The target is a Nudix hydrolase domain-containing protein from Deinococcus.

Target sequence: MGDSIFCVRAVILCLRDGHLLVNAEQGVNFLYLPGGAIKSGEATPESAAREWTEETGLPAGPLRLAGVVENFFPHSGRQWHEIGFYYRMAAPPELPPTPFTVNDNPNVTCLWLPLAEVRKRRVVPLPVRDLLEGPGGSVRHIVNRA

Starting minibinder sequence: MIKYHLKFSKDVTKELREKVRKILKSKDGKDAQIALKKLQKENPGYYVVFVEEDDGSVTVLIFPPDKPGEKLEN

Backbone model:
């Protein structure tokens, strides 16, 4: 049995008026969120802010940790062992209210998904939908075995 | 009155550290965010990010964005 791929990711849940910013990519049958793997020596909010700026060209707004998801899943013939840190962030006012592209990449459209639709669409990882509910303030810890 | 916790990476210059401290001594909330966002634009080698804590305090992180080659050139 081969070794699992282990990674730590930092992810932004960008919110505006009851909508979540998600990425839709040509040829991909799911929606995903801005973020990426941490770098050595990088705290997860630093990674979240860096990935956000690399992807959008805008500085990140204030971040609030919503939860940590431990995600065990198969992908591309390998087992993944992912620890994801998910930060809520109010949308910076500079973001378009309509679908837009970033980094001159025509294959990825950023769009505003109503929170009521998150459970009906395939927004990955699926436990993210549990990080968007509730009165706020408490950090969730979720273990997901796919 | 917001309690701020400042965290600087080793590579942040003394000059930038003092600018951040000065802003946070004279401003808070949205005013501090606006001023630090402007400071970040004036200093493209660094990011400034606010992390809201459960107790109502805010941790402010100041760090370099990346090293050379961050565009997947390896």
């Amino acid at each position: 049995m081969g070794d699992s791929i282990f990674c730590v990711r930092a992810v932004i849940l960008c919110l505006r008026d009851g909508h979540l910013l998600v990425n839709a990519e040509q040829g991909v049958n799911f929606l995903y969120l801005p973020g990426g793997a941490i770098k050595s020596g990088e705290a997860t909010p630093e990674s979240a802010a860096r990935e956000w700026t690399e992807e959008t060209g805008l500085p990140a707004g204030p971040l609030r940790l919503a939860g940590v998801v431990e995600n065990f899943f198969p992908h591309s013939g390998r087992q993944w062992h992912e620890i994801g840190f998910y930060y809520r962030m109010a949308a910076p006012p500079e973001l378009p209210p309509t679908p837009f592209t970033v980094n001159d990449n025509p294959n990825v459209t950023c769009l505003w998904l109503p929170l009521a639709e998150v459970r009906k669409r395939r927004v990955v990882p699926l436990p993210v939908r549990d990080l968007l509910e509730g009165p706020g303030g408490s950090v969730r810890h979720i273990v997901n075995r796919a | 009155m917001i309690k701020y916790h400042l965290k600087f990476s080793k590579d942040v210059t003394k000059e930038l550290r003092e600018k951040v401290r000065k802003i946070l001594k004279s401003k808070d909330g949205k005013d501090a965010q606006i001023a630090l966002k402007k400071l970040q634009k004036e200093n493209p080698g660094y990011y400034v990010v606010f992390v809201e804590e459960d107790d109502g305090s805010v941790t402010v992180l100041i760090f370099p964005p990346d090293k050379p080659g961050e565009k997947l050139e390896n």

Every structure and effect described here comes from a computational prediction of the interface, not from measurement.

The first variant makes the change D54Y in a binder loop, and predicted affinity rises. The starting design has no reliable placement on the target, whereas this one settles with Y54 against target R64, G137, S138 and V139, hydrogen bonding to the backbone of target L65 and G136. A tyrosine offers a broad ring and a hydroxyl where aspartate has only a short, charged side chain, so it plausibly helps the binder find a seat. D54Y is carried forward.

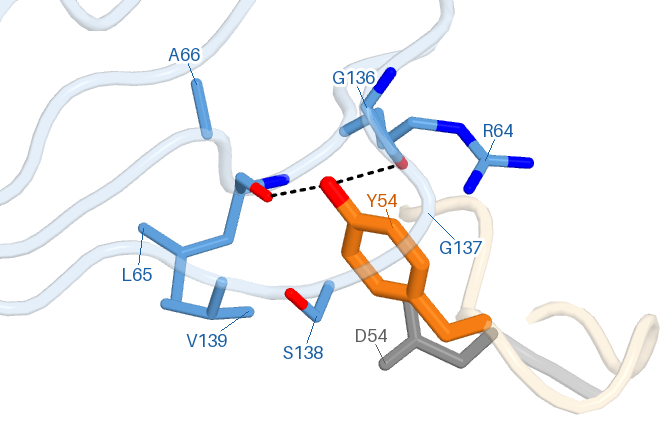
The D54Y change beside target R64, L65 and G136 to V139, with the old side chain in gray, the new one in orange and target residues in blue. Dashes in these pictures mark polar contacts in a single prediction; the description keeps to bonds found in a majority of the models.

Next, E52W and Y54E go in together, and the modelled interaction gets much weaker. In the best design so far, E52 on the binder's second strand rests against target P62, forms a backbone-to-backbone hydrogen bond with target L63 and makes a salt bridge with target R64. The variant removes both that charge and the neighboring tyrosine ring, and it can no longer be placed with confidence. Either change could be responsible, and neither is kept.

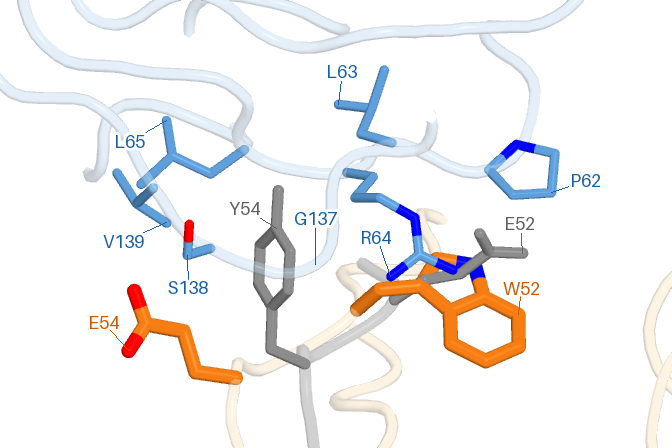
E52W and Y54E, shown with target P62 to L65 and G137 to V139.

E52W alone, with Y54 left in place, is also expected to hurt badly. The binder again has no dependable pose, so the tryptophan is enough to do the damage. It cannot form the salt bridge to target R64, and its bulk may keep the binder strand from pairing with target L63. E52 stays.

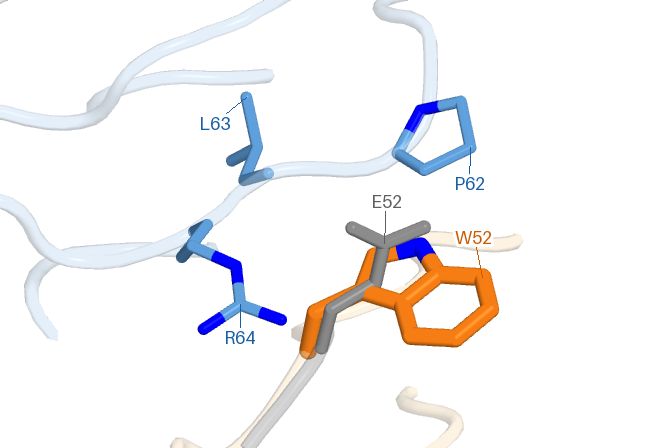
The E52W variant laid onto the earlier design's pose, next to target P62, L63 and R64.

On the binder's third strand, F63Y is predicted to destabilize the complex severely. The phenylalanine lies against target E46, and with tyrosine there the binder's position becomes uncertain. That is a large response to one added hydroxyl, and the contacts do not explain it. The design keeps F63.

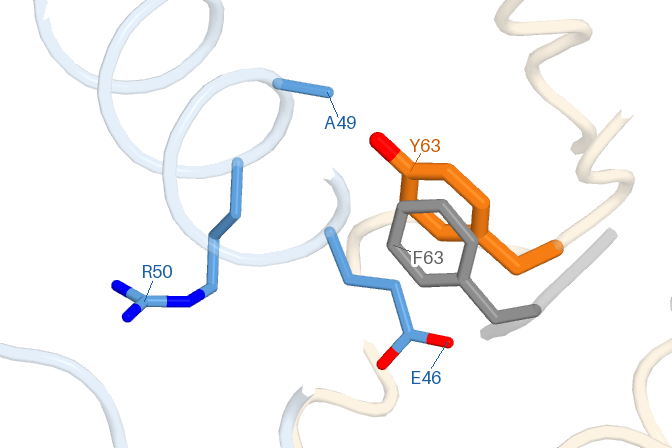
Binder F63Y with target E46, A49 and R50.

With L36N, in the binder's second helix, predicted affinity rises sharply. The leucine makes no consistent contact with the target, but the asparagine sits against G61 and P62 in a target loop. Binder Q40 now meets target P59 and hydrogen bonds to the backbone of target A60, binder V49 trades target L63 for P45, and binder L61 eases away from target P45.

A smaller, polar side chain probably suits this stretch of loop better and lets the helix settle against it. The benefit may therefore come from reseating the binder as much as from the asparagine's own contacts. The best design so far now carries D54Y and L36N.

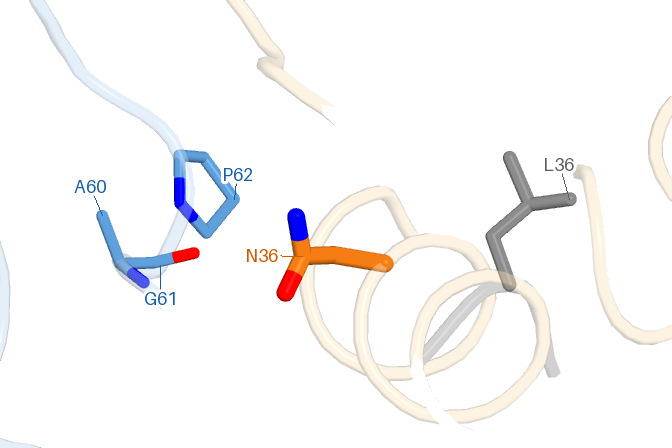
L36N near target A60, G61 and P62, with the old binder laid onto the new pose.

L61W, on the binder's third strand, is computed to be unfavorable. The leucine only grazes target P45 and E46, while the tryptophan presses against both and reaches target A43. More contact does not necessarily mean a better fit, and the large ring may hold the binder's sheet awkwardly against this target helix. L61 stays.

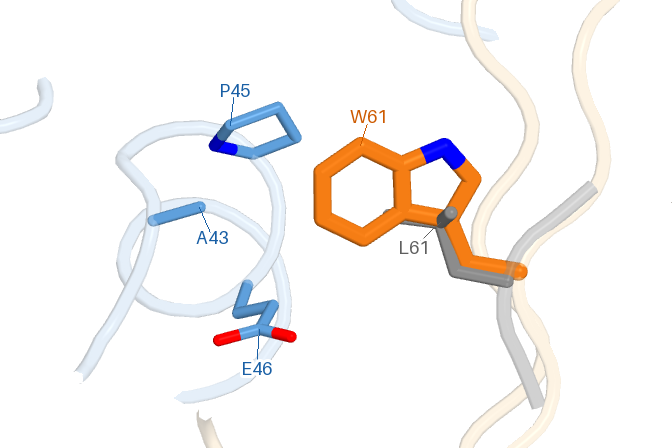
Binder L61W alongside target A43, P45 and E46.

Trying Y54E by itself leaves predicted affinity about where it is. The tyrosine covers target R64 and G137 to V139 and bonds to the backbone of target L65. The glutamate touches only target V139, where it finds a backbone hydrogen bond of its own. That bond may compensate, or the design may depend less on this loop now that N36 is present. Y54 remains.

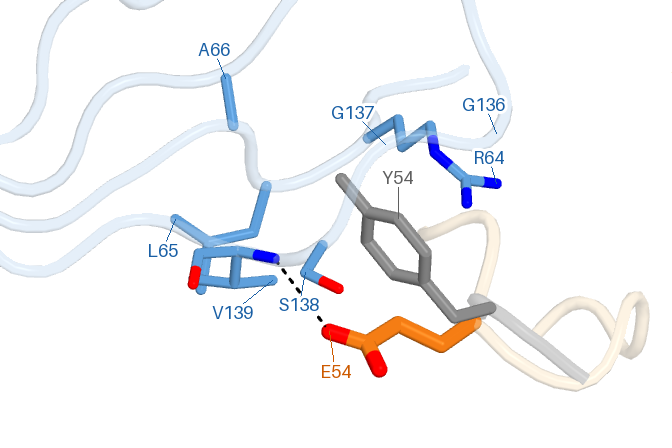
Y54E in the binder loop, with target R64 to A66 and G136 to V139.

The more conservative Y54F is computed to be essentially neutral. Phenylalanine keeps the ring contacts with target R64, G137, S138 and V139 but gives up the hydrogen bond to the backbone of target L65. That suggests the tyrosine hydroxyl contributes little in this design. The change is not adopted.

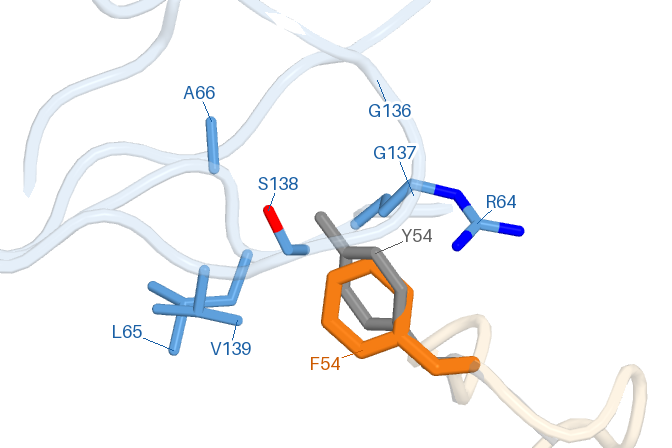
Y54F shown against target R64 to A66 and G136 to V139.

On the binder's second strand, F50V makes no appreciable difference to the modelled interaction. Valine, like phenylalanine, touches target P62 and keeps the main-chain hydrogen bond with target L63, so the backbone seems to matter more here than the ring. The bond from binder Q40 to target A60 disappears at no evident net cost. F50 is retained.

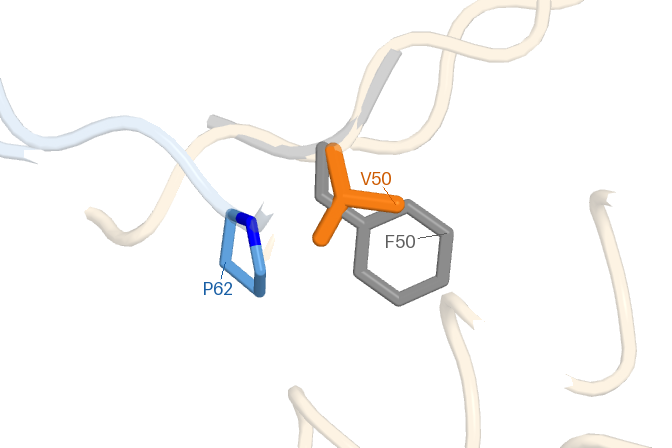
Binder F50V next to target P62.

Combining I34K with N36L, both in the binder's second helix, makes predicted affinity fall steeply. Position 34 has no lasting target contact as either isoleucine or lysine, and the restored leucine at 36 loses the asparagine's contacts with target G61 and P62. Binder Q33 and Q40 also let go of that target loop, while binder V49 and L61 regain their earlier contacts with target L63 and P45, respectively. This looks like a return to the old seating, which points to N36L, although a contribution from I34K cannot be excluded. Both are dropped.

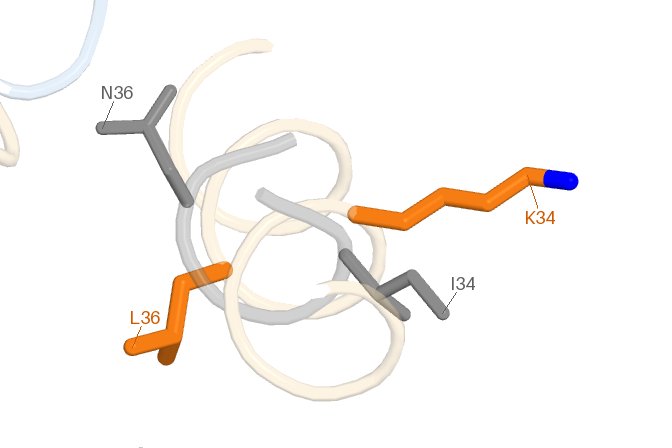
I34K and N36L, with the old binder laid onto the new pose and no target residue near enough to draw.

V49I, on the binder's second strand, is expected to hurt a great deal. Valine fits against P45 and A49 on the target helix, and isoleucine keeps those contacts while adding target E46. Elsewhere, binder Q40 loses its bond to target A60 and binder Y47 parts from target T53. F50V loses the same Q40 bond harmlessly, so that alone is an unlikely cause. More plausibly, the space is tight enough that one extra carbon disturbs how the strand lies on the helix. The valine stays.

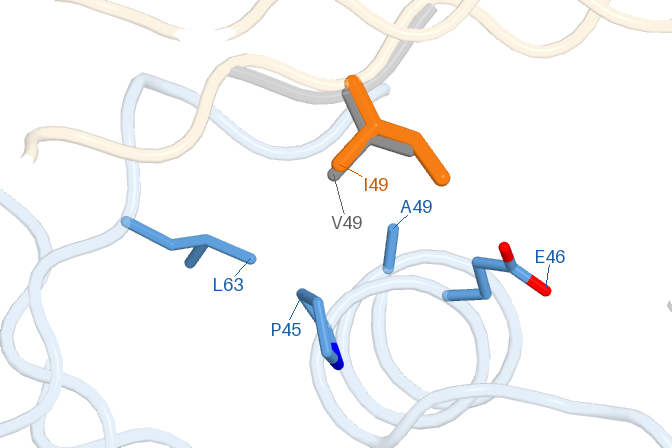
Binder V49I among target P45, E46, A49 and L63.

With Y47D, on the same binder strand, the modelled interaction gets weaker. Tyrosine lies against target R50 and T53, whereas aspartate makes no stable contact at all. An acid near an arginine might look attractive, but this one is probably too short to replace the surface the ring provides. Y47 is kept.

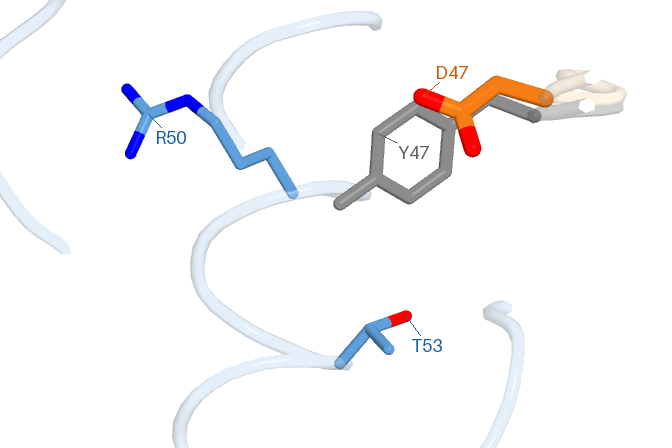
Binder Y47D with target R50 and T53.

Together, F50W and E52Q are predicted to destabilize the complex greatly. The original binder residues both touch target P62 and pair their backbones with target L63, and after the changes no trustworthy pose remains. An oversized ring at 50 could obstruct that pairing, or the lost charge at 52 could matter, but the double change cannot separate them. Neither goes forward.

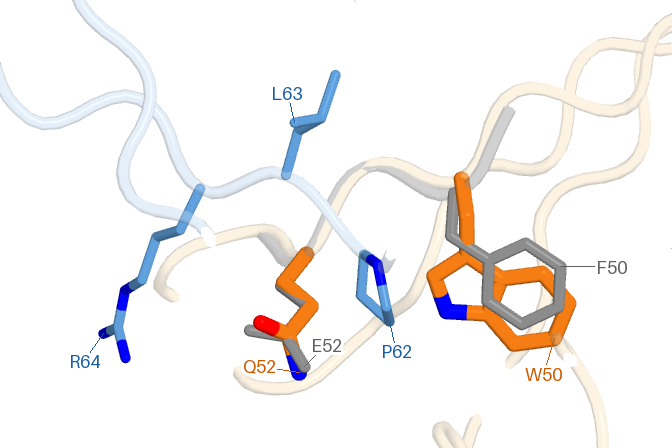
F50W and E52Q beside target P62, L63 and R64.

Back in the binder loop, Y54V leaves the predicted stability of the complex about the same. Valine only brushes target G137 and V139, giving up the tyrosine's contacts with target R64 and S138 and its bond to target L65. With glutamate, phenylalanine and valine all tolerated, this side chain seems to matter little once N36 is present. Y54 stays.

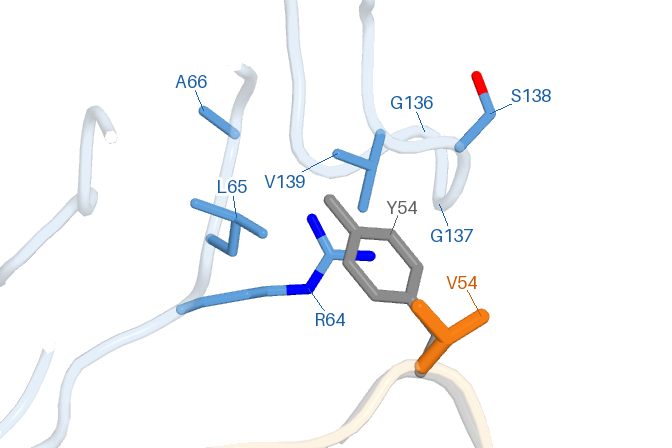
Binder Y54V near target R64 to A66 and G136 to V139.

With F50L, predicted affinity holds roughly steady. Leucine preserves the contact with target P62 and the backbone bond to target L63, although binder N36 slips off target G61 and binder Q40 loses its bond to target A60. Phenylalanine, valine and leucine all perform similarly, so a hydrophobic side chain of moderate size appears sufficient. The best design so far is unchanged.

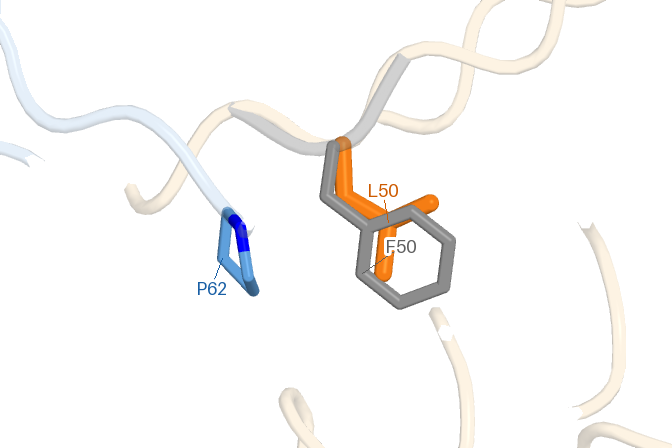
Binder F50L and target P62.

E52Q on its own is expected to neither help nor hurt. Glutamine gives up the salt bridge but still lies against target R64 and P62, and the backbone bond with target L63 survives. The charge therefore seems dispensable, which makes bulk the likelier problem with E52W. It also implicates F50W, alone or in combination, in the result for the F50W and E52Q pair. The design keeps E52.

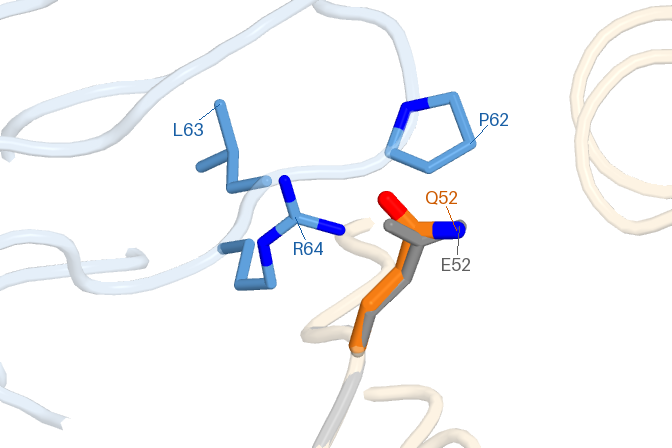
Binder E52Q with target P62, L63 and R64.

A variant pairing E52D with L61Y is computed to be strongly unfavorable. The shorter aspartate keeps the backbone bond to target L63 but loses both target P62 and the salt bridge to target R64. The tyrosine spreads over target A43, P45 and E46, much as tryptophan does at that position. Binder N36 also leaves target G61, binder P68 leaves target E42, and binder V49 returns to target L63. Too little reach at 52 and too much bulk at 61 are both reasonable suspects, and both changes are discarded.

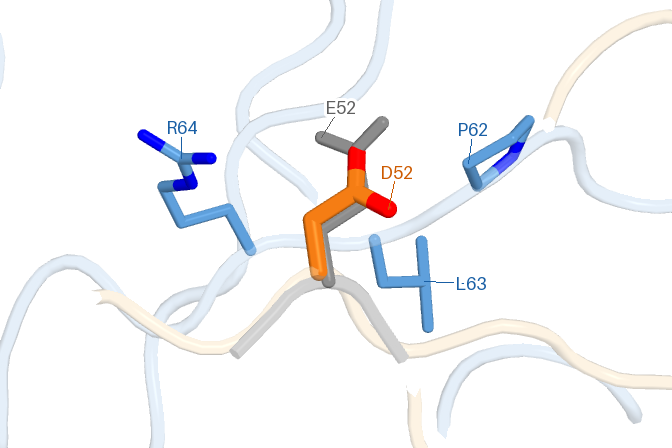
The E52D change near target P62, L63 and R64.

When F63Y is combined with the binder loop change P68L, the modelled interaction gets stronger. Y63 keeps the ring contact with target E46 and adds a hydrogen bond to it. Where proline touches only target E42, leucine extends to target E46 and R50 as well, probably lying along the carbon stems of those charged side chains. Binder L61 also settles against target E46, while binder Y47 loses target T53.

F63Y alone is very unfavorable in the earlier prediction, but that design has neither N36 nor L68. Either might make the hydroxyl useful, or P68L might supply the whole gain. Both changes join the best design so far.

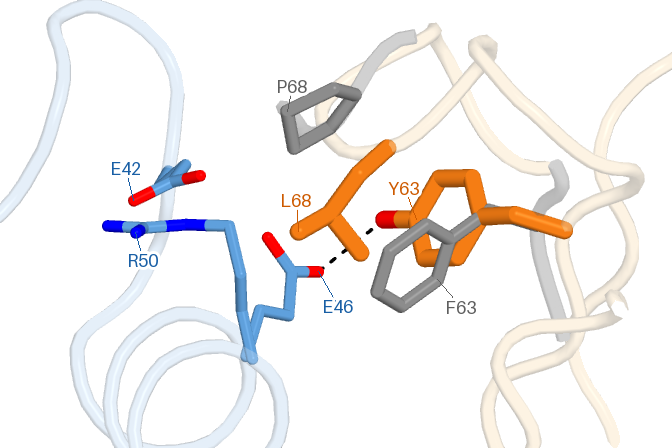
Binder F63Y and P68L with target E42, E46 and R50.

Introducing E52W into this updated design makes predicted affinity fall sharply. The glutamate here rests against target P62 and R64 and pairs its backbone with target L63, while the tryptophan variant cannot be placed reliably. The gains elsewhere apparently do not offset such a large ring where the strands meet, and E52 is kept.

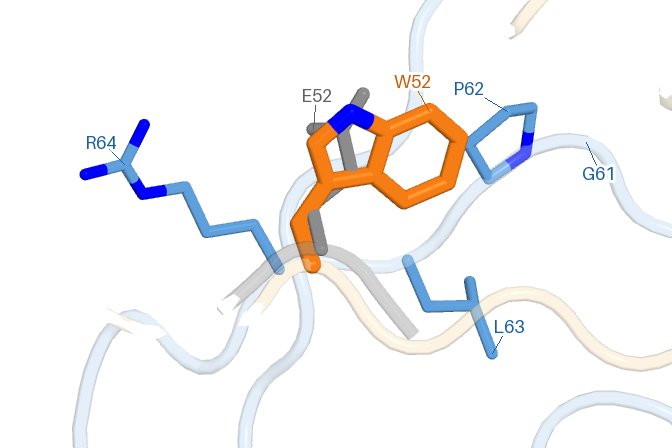
The E52W variant laid onto the earlier design's pose, beside target G61 to R64.

The best design overall carries L36N, D54Y, F63Y and P68L. It has a confidently modelled interface and is predicted to bind far better than the starting design.

Final sequence: MIKYHLKFSKDVTKELREKVRKILKSKDGKDAQIANKKLQKENPGYYVVFVEEYDGSVTVLIYPPDKLGEKLEN

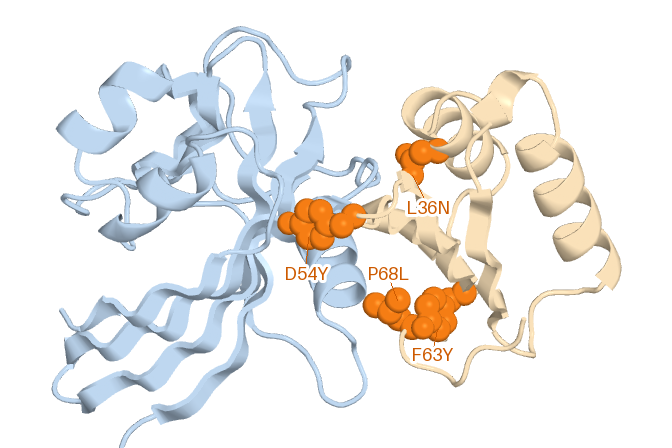
The whole final complex, with the target in pale blue, the binder in pale orange and the side chains that differ from the start as orange spheres.

The predictions favor a binder strand that pairs with target L63 through the backbones of binder positions 50 and 52. Phenylalanine, leucine or valine suits 50, and glutamate or glutamine suits 52, where size seems to matter more than charge. Beside that strand, they favor asparagine over leucine at binder 36, with binder Q33 and Q40 joining it along the target loop from P59 to P62. Against the target helix, they favor a compact valine at binder 49, tyrosine at 47, leucine at 61, and Y63 together with L68. Tyrosine at binder 54 helps establish the pose but looks replaceable once N36 is present.

They argue mostly against extra bulk on the binder's sheet, namely tryptophan at 52 or 61 and even isoleucine at 49, and also against aspartate at 47. F50W, E52D and L61Y deserve caution too, though each appears only as part of an unfavorable pair.